The target was a sigma-70 family RNA polymerase sigma factor from the Terrabacteria group.

Target sequence: MADHQKQQEFKRIIADNYERVYNVVYRLTSDAEEAADLTQDTFVNAYRAWDSFRGDSQVYTWLYRIAINLTKNRLERQRRINRTEVVSLDAPLDTGDDSEIYVDVIDETLAPERLAENRELAQVLARSVERLRHDYREVIILRDYQGFSYNEMADILGCSLEAVKSRLFRARSVLRERLEEYLNEEP

Starting minibinder: SLRERLKALMKEAKELNPDSYKKIIKLFIGLDDDDDDDLDNIDFSEEELKSIEKLMKALVKYFKQ

Backbone model:
Amino acid sequence: MADHQKQQEFKRIIADNYERVYNVVYRLTSDAEEAADLTQDTFVNAYRAWDSFRGDSQVYTWLYRIAINLTKNRLERQRRINRTEVVSLDAPLDTGDDSEIYVDVIDETLAPERLAENRELAQVLARSVERLRHDYREVIILRDYQGFSYNEMADILGCSLEAVKSRLFRARSVLRERLEEYLNEEP
Amino acid sequence: SLRERLKALMKEAKELNPDSYKKIIKLFIGLDDDDDDDLDNIDFSEEELKSIEKLMKALVKYFKQ
Repeated sequence: MADHQKQQEFKRIIADNYERVYNVVYRLTSDAEEAADLTQDTFVNAYRAWDSFRGDSQVYTWLYRIAINLTKNRLERQRRINRTEVVSLDAPLDTGDDSEIYVDVIDETLAPERLAENRELAQVLARSVERLRHDYREVIILRDYQGFSYNEMADILGCSLEAVKSRLFRARSVLRERLEEYLNEEP
Repeated sequence: SLRERLKALMKEAKELNPDSYKKIIKLFIGLDDDDDDDLDNIDFSEEELKSIEKLMKALVKYFKQ
């Protein structure tokens, strides 16, 4: 087999997908070092499994299935470790000390007053997503940040189409309640 | 009607702050920007439409401040 051709093809796959995979994993973990590690592991695992990939499905949905599963496994392992430590009980996933507001999300306004207002609202939106339960956060990120169809999401998550729709619906309901609370806080 | 009131609120919110409106309807309702009739294409329950209406009222009020 032409191992050189496999390596060159896969380099293109990495170049085309690295940033999107990293962004998904970062939004799931809220940790830049974990996201970098999981992203590297995603592509290592994809490279090892490349020969078994049939090409009937989209390369990117297959990549995201690997990324989602690796992230779930890492978070599950950390929950078991933390359970014996007691320390992580109240720590929500938030933008804590590394909350560099995702700059690309912030810079879309033209007016100075509107820019300041939009930055605060954008921060509230980002925090609301980061506070979601993991399964709700997955569907929001895949649908609204990455633009996957419901069928693609079902493939990536390994669940039924109806489970995708139901979970997304509930995730949005939670987000609406949180935004409504923020918007009504000022009066 | 509830749907008609909601469409009017959404139009008003979009006119007041199109960029924030676009992000909010996508993330919190699941509608793409500028999709006409998307509200009619999704099978929202009456309870959900009332939830969306409450959000839109709060949003319009916030944008007017």

Nothing was measured at the bench: all structures and effects on binding are model predictions.

## Mutant 1: L27Y+Y62R

L27, in the binder's second helix, lay against target L125, V129, D144 and L175, while Y62, in the third, touched target E117, Y182 and L183. The modelled interface improved, and this mutant became the parent. Y27 kept target L125 and D144 and reached Y145. R62 hydrogen-bonded to the target backbone at Y182, L183 and E185, plausibly because arginine suits the free carbonyls at a helix end. Neither substitution was tested alone.

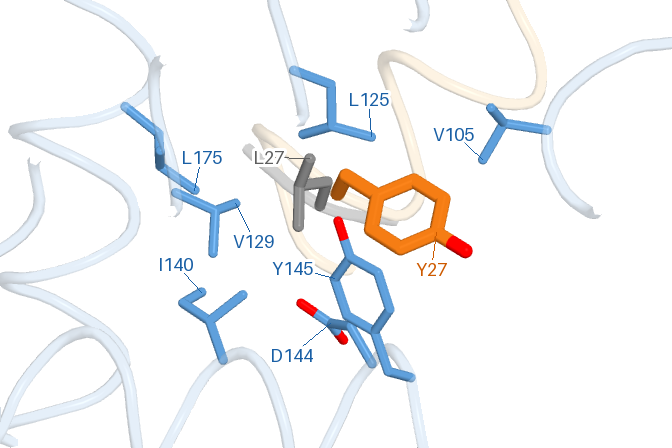
L27Y near target L125, D144 and Y145, with the old side chain gray, the new one orange and target residues blue. Dashes in these pictures mark polar contacts in a single prediction; a bond that most other predictions lack is treated as absent in the text.

## Mutant 2: K23I+E48K

K23 in helix 2 grazed target D107 and L121, and E48 in helix 3 rested on target F169. The pair was predicted to be very harmful. Although I23 settled against target L121, A122 and L125, K48 found no stable partner, and binder S51 and I52 lost target R176. A new positive charge near that arginine may have been responsible.

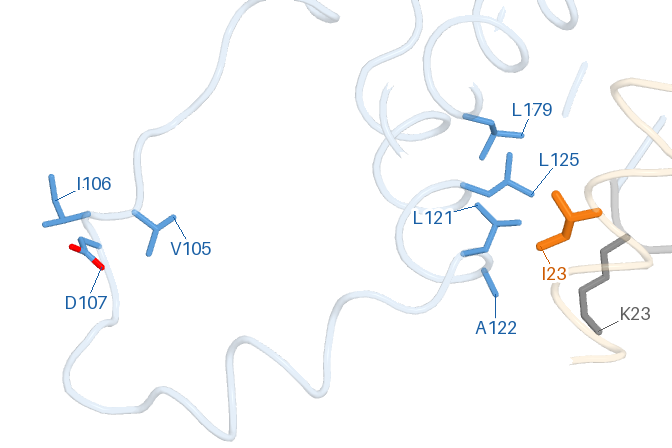
K23I beside target L121, A122 and L125.

## Mutant 3: L59E+R62H

Both helix 3 residues touched target L183, and R62 also bonded to the surrounding backbone. This was a far poorer predicted binder, which could not be placed reliably on the target. A carboxylate beside leucine could be costly, as could histidine's shorter reach.

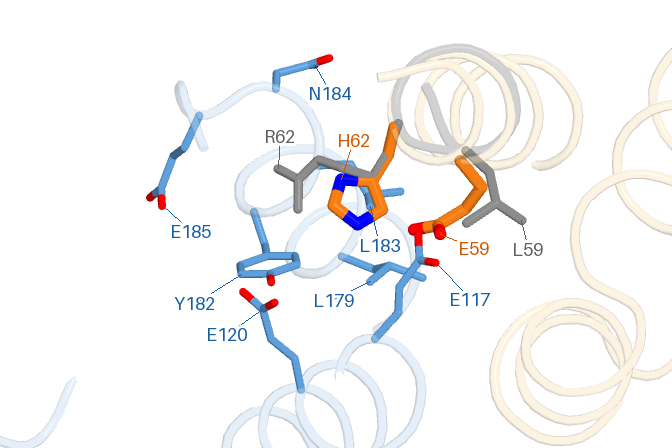
L59E+R62H laid onto the parent's pose, near target Y182, L183 and E185.

## Mutant 4: I29L+S51D

I29 in helix 2 brushed target R172 and R176, and S51 in helix 3 hydrogen-bonded to the latter. The modelled interface deteriorated sharply. L29 leaned on target R176, but D51 made no lasting contact despite its complementary charge, and binder I52 lost the arginine too. Removing the serine may have been the main cost.

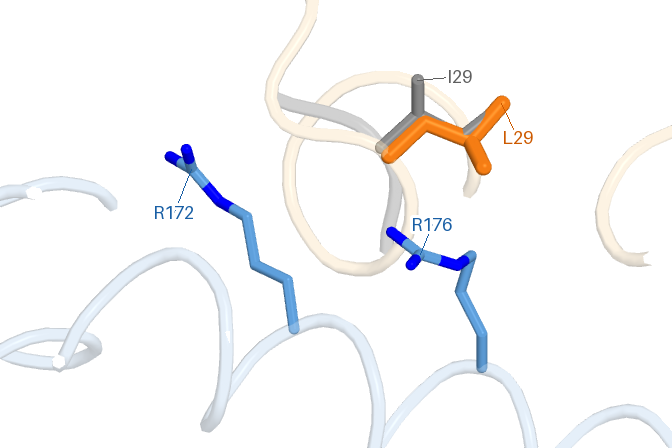
I29L with target R172 and R176.

## Mutant 5: I52Y

I52 in helix 3 sat against target R176. Tyrosine here was computed to be unfavorable. It still touched the arginine, but binder L55 lost target E180, and binder R62 lost its bond to the target's E185 backbone. The larger ring may have nudged the helix out of position.

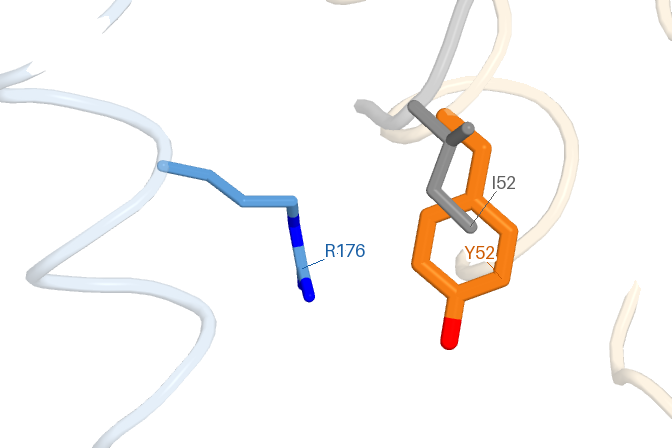
I52Y next to target R176.

## Mutant 6: S51N

This substitution changed only the serine that hydrogen-bonded to target R176. The result was a much poorer predicted binder. N51 had no persistent target contact, suggesting that polarity alone was insufficient and that serine's size or geometry mattered.

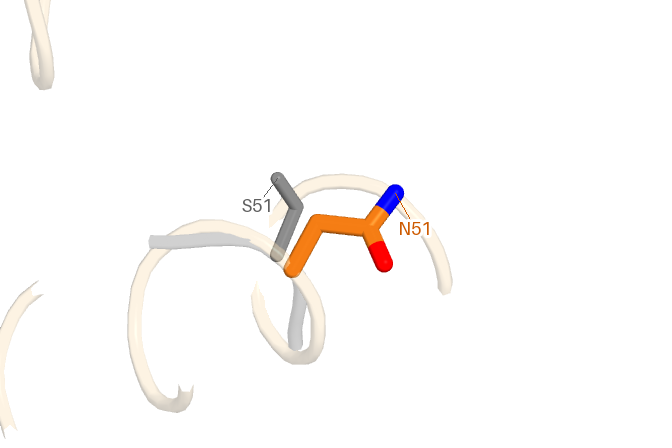
S51N with the parent laid onto the new pose and no target residue near enough to draw.

## Mutant 7: L59A

L59 in helix 3 contacted target L183. Trimming it to alanine was predicted to be helpful, and the substitution was carried forward. A59 only skimmed that leucine, but binder K23 gained a hydrogen bond to target N118 and contact with A122, while binder R62 formed a salt bridge with target E117. Less bulk probably let the helices settle more comfortably.

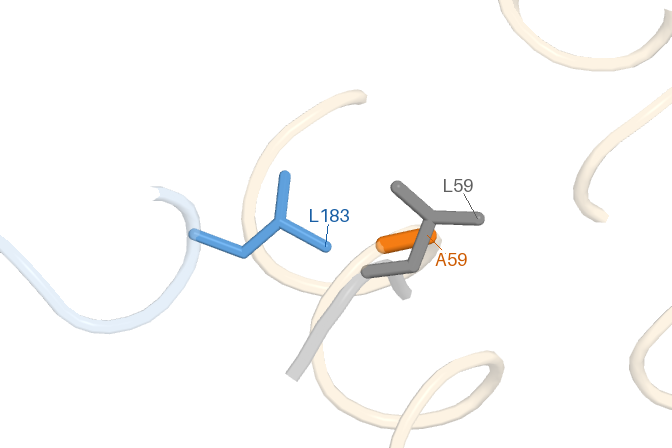
L59A beside target L183.

## Mutant 8: N17D+D36A

Of these two binder loop residues, N17 touched target R114 in the parent, and D36 had no regular partner. The pair was predicted to be harmless but offered no gain, so the parent stayed. D17 lay near the like charge of target E117, which lost its contacts with binder R62 and F63. Those contacts apparently counted for little.

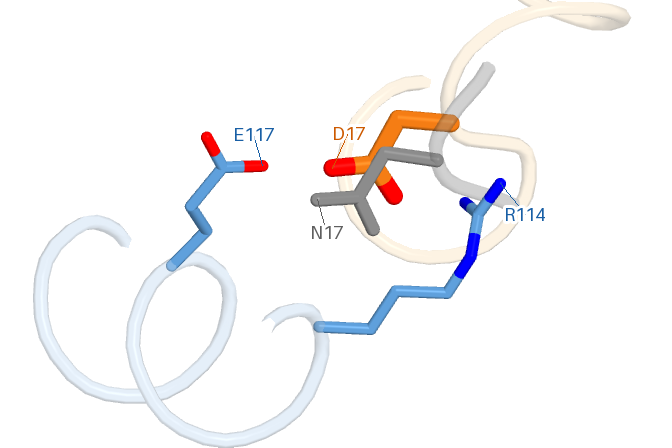
N17D with target R114 and E117.

## Mutant 9: E48D

E48 in helix 3 lay on target F169. Shortening it was computed to be neutral, and the substitution was not kept. D48 made a salt bridge with target R176 instead. Either acid seemed acceptable, consistent with charge reversal having been the trouble in mutant 2.

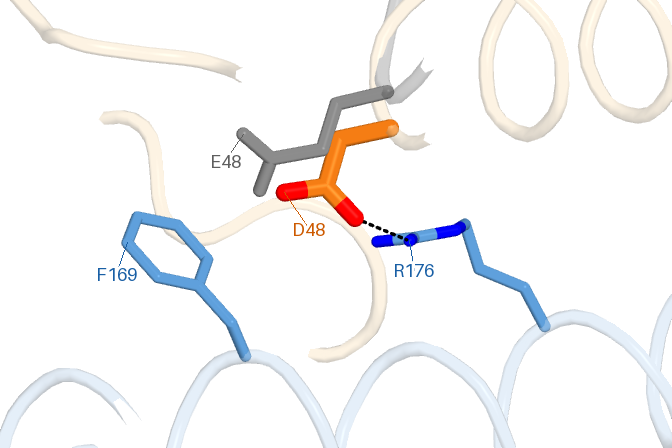
E48D near target F169 and R176.

## Mutant 10: S51N

The serine bonded to target R176 was again replaced by asparagine, now in the parent carrying A59. The substitution was computed to be strongly unfavorable. No dependable binding arrangement emerged, so trimming position 59 had apparently not relaxed the need for serine.

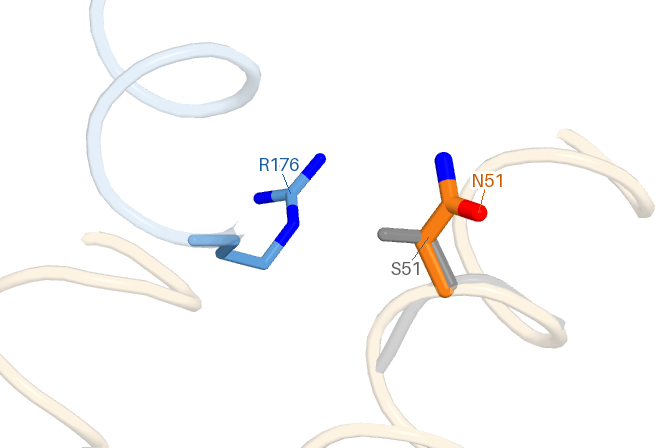
S51N laid onto the parent's pose, beside target R176.

## Mutant 11: K23F

In the parent, K23 made a salt bridge with target D104, hydrogen-bonded to N118 and touched L121 and A122. Phenylalanine gave a better predicted binder, which became the new parent. F23 gave up the polar bonds and covered target L121, A122 and L125, a nonpolar patch likely better suited to a ring than to a charge. Isoleucine had reached the same patch in mutant 2, where E48K may have masked any benefit.

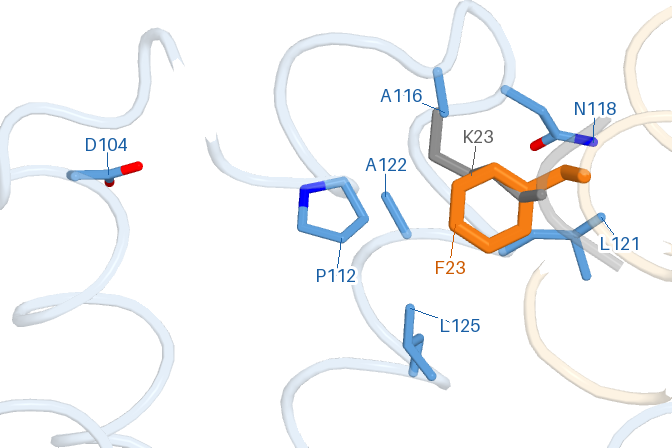
K23F among target D104, N118, L121, A122 and L125.

## Mutant 12: F23N

Asparagine replaced the ring that covered target L121, A122 and L125. The modelled interface deteriorated. N23 made only glancing contact with target V103, D104 and L121, presumably being too short and polar to bury the patch.

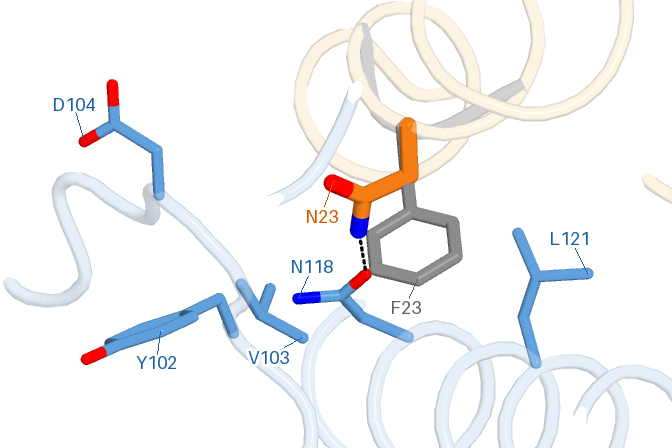
F23N with the parent laid onto the new pose, near target V103, D104 and L121.

## Mutant 13: D19S+G30P

D19 in helix 2 sat near the like-charged target E117, and binder loop residue G30 grazed target R172. Together the substitutions were predicted to be harmful. S19 hydrogen-bonded to target N118 and P30 rested on target R172, while binder I24 lost target L121. The contacts do not readily explain the result, though proline may have strained a loop that needed glycine's flexibility.

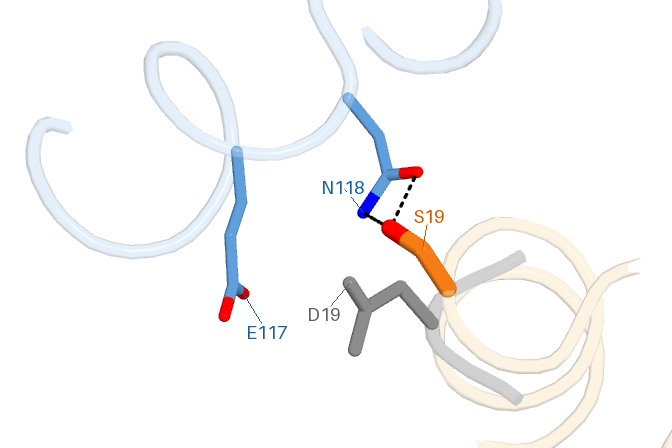
D19S with target E117 and N118.

## Mutant 14: A58E

A58 in helix 3 pressed against target L183. Glutamate was predicted to be severely harmful, leaving the binder's placement uncertain. A long, charged side chain probably could not fit against the leucine, particularly with target E180 and E185 nearby.

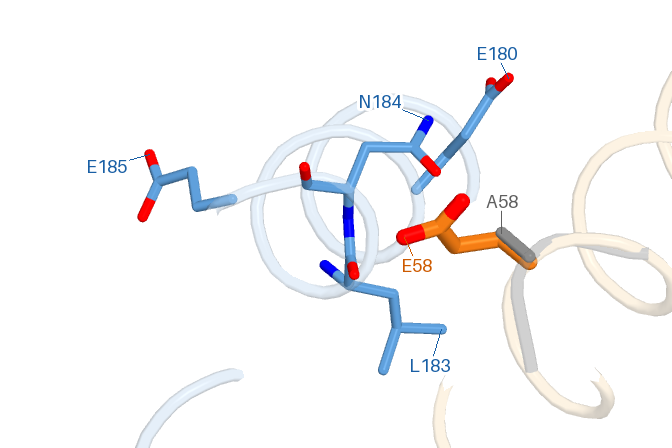
A58E laid onto the parent's pose, near target E180, L183 and E185.

## Mutant 15: F28E

F28 in helix 2 nestled among target L125, L175, R176 and L179, and its backbone hydrogen-bonded to the arginine. The mutant was a far poorer predicted binder, with no trustworthy model of the complex. Glutamate would likely both underfill this leucine-lined pocket and bury a charge in it.

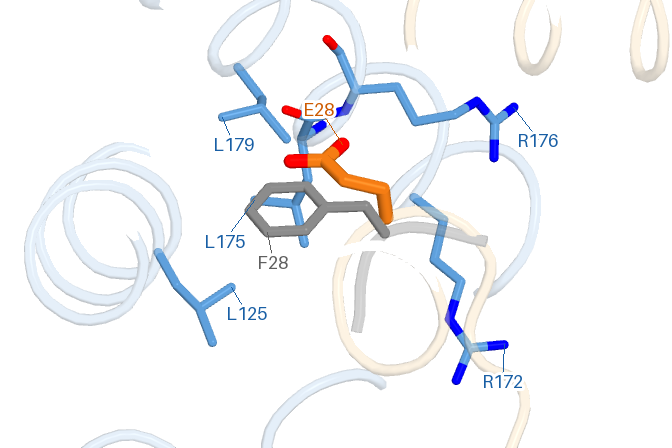
F28E laid onto the parent's pose, among target L125, L175, R176 and L179.

## Mutant 16: S51Q+K54R

Along helix 3, S51 bonded to target R176, and K54 lay against target E180 in a salt bridge. The pair was computed to be highly unfavorable. Yet Q51 hydrogen-bonded to target S173 and R176, and R54 kept the salt bridge, though not the packing. These contacts offer little explanation. The other position 51 mutants cast suspicion on glutamine's size, but R54 cannot be cleared.

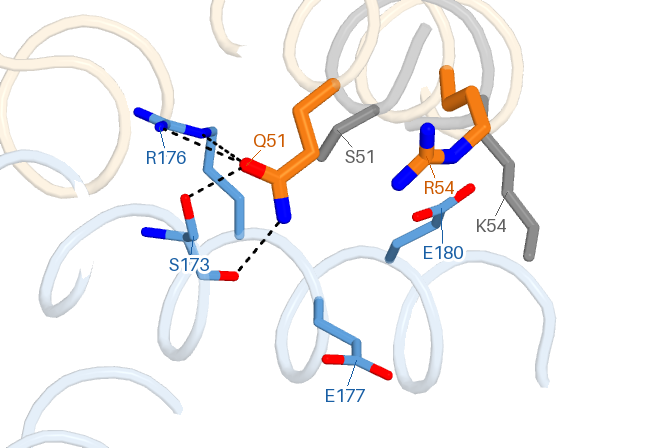
S51Q+K54R with target S173, R176 and E180.

## Mutant 17: F23Y

This substitution added a hydroxyl to the ring lying on target L121, A122 and L125. The modelled interface was about as good as before, and F23 was retained. Y23 covered the same residues, suggesting that the ring was what mattered. New polar contacts from binder N17 and D19 to target E117 and R114 brought no evident advantage.

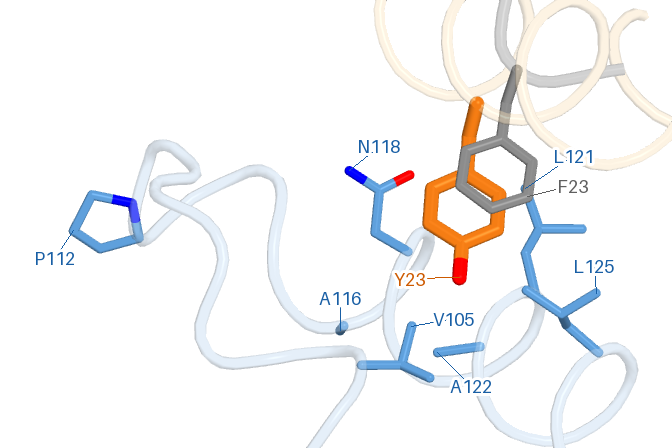
F23Y against target L121, A122 and L125.

## The final design and what the target wants

The best design carried K23F+L27Y+L59A+Y62R and was a far better predicted binder than the starting one, with a confidently modelled interface.

Final sequence: SLRERLKALMKEAKELNPDSYKFIIKYFIGLDDDDDDDLDNIDFSEEELKSIEKLMKAAVKRFKQ

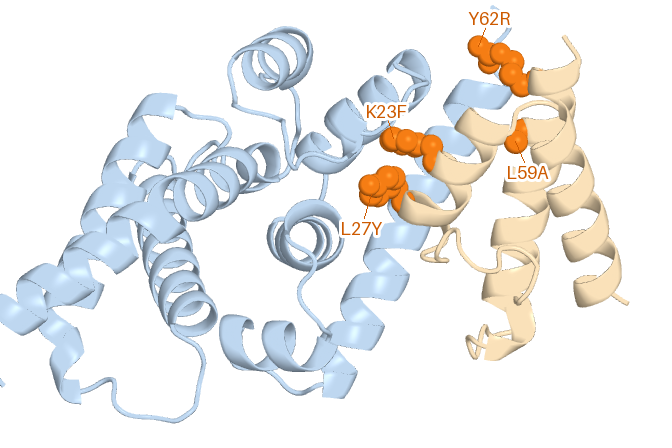
The final complex, with the target pale blue, the binder pale orange and side chains that differ from the start as orange spheres.

On binder helix 2, the predictions favor aromatic side chains against the target's leucine-rich surface. That means phenylalanine or tyrosine at 23 over target L121, A122 and L125, and phenylalanine at 28 among target L125, L175 and L179. They also favor Y27 beside target D144 together with R62 at the target's Y182 and L183 backbone, although these two were only shown to help as a pair.

On helix 3, they favor small residues: serine at 51 to bond with target R176, and alanines at 58 and 59 near target L183. Binder I52, K54 and L55 complete this face against target R176, L179 and E180, and either acid is tolerated at 48.

The predictions argue against glutamate at 28 or 58, a short polar residue at 23, a bulky ring at 52 and the larger polar replacements tried at 51. Extra hydrogen bonds and salt bridges did not reliably improve predicted binding, and covering the nonpolar surface without crowding it appeared to matter more.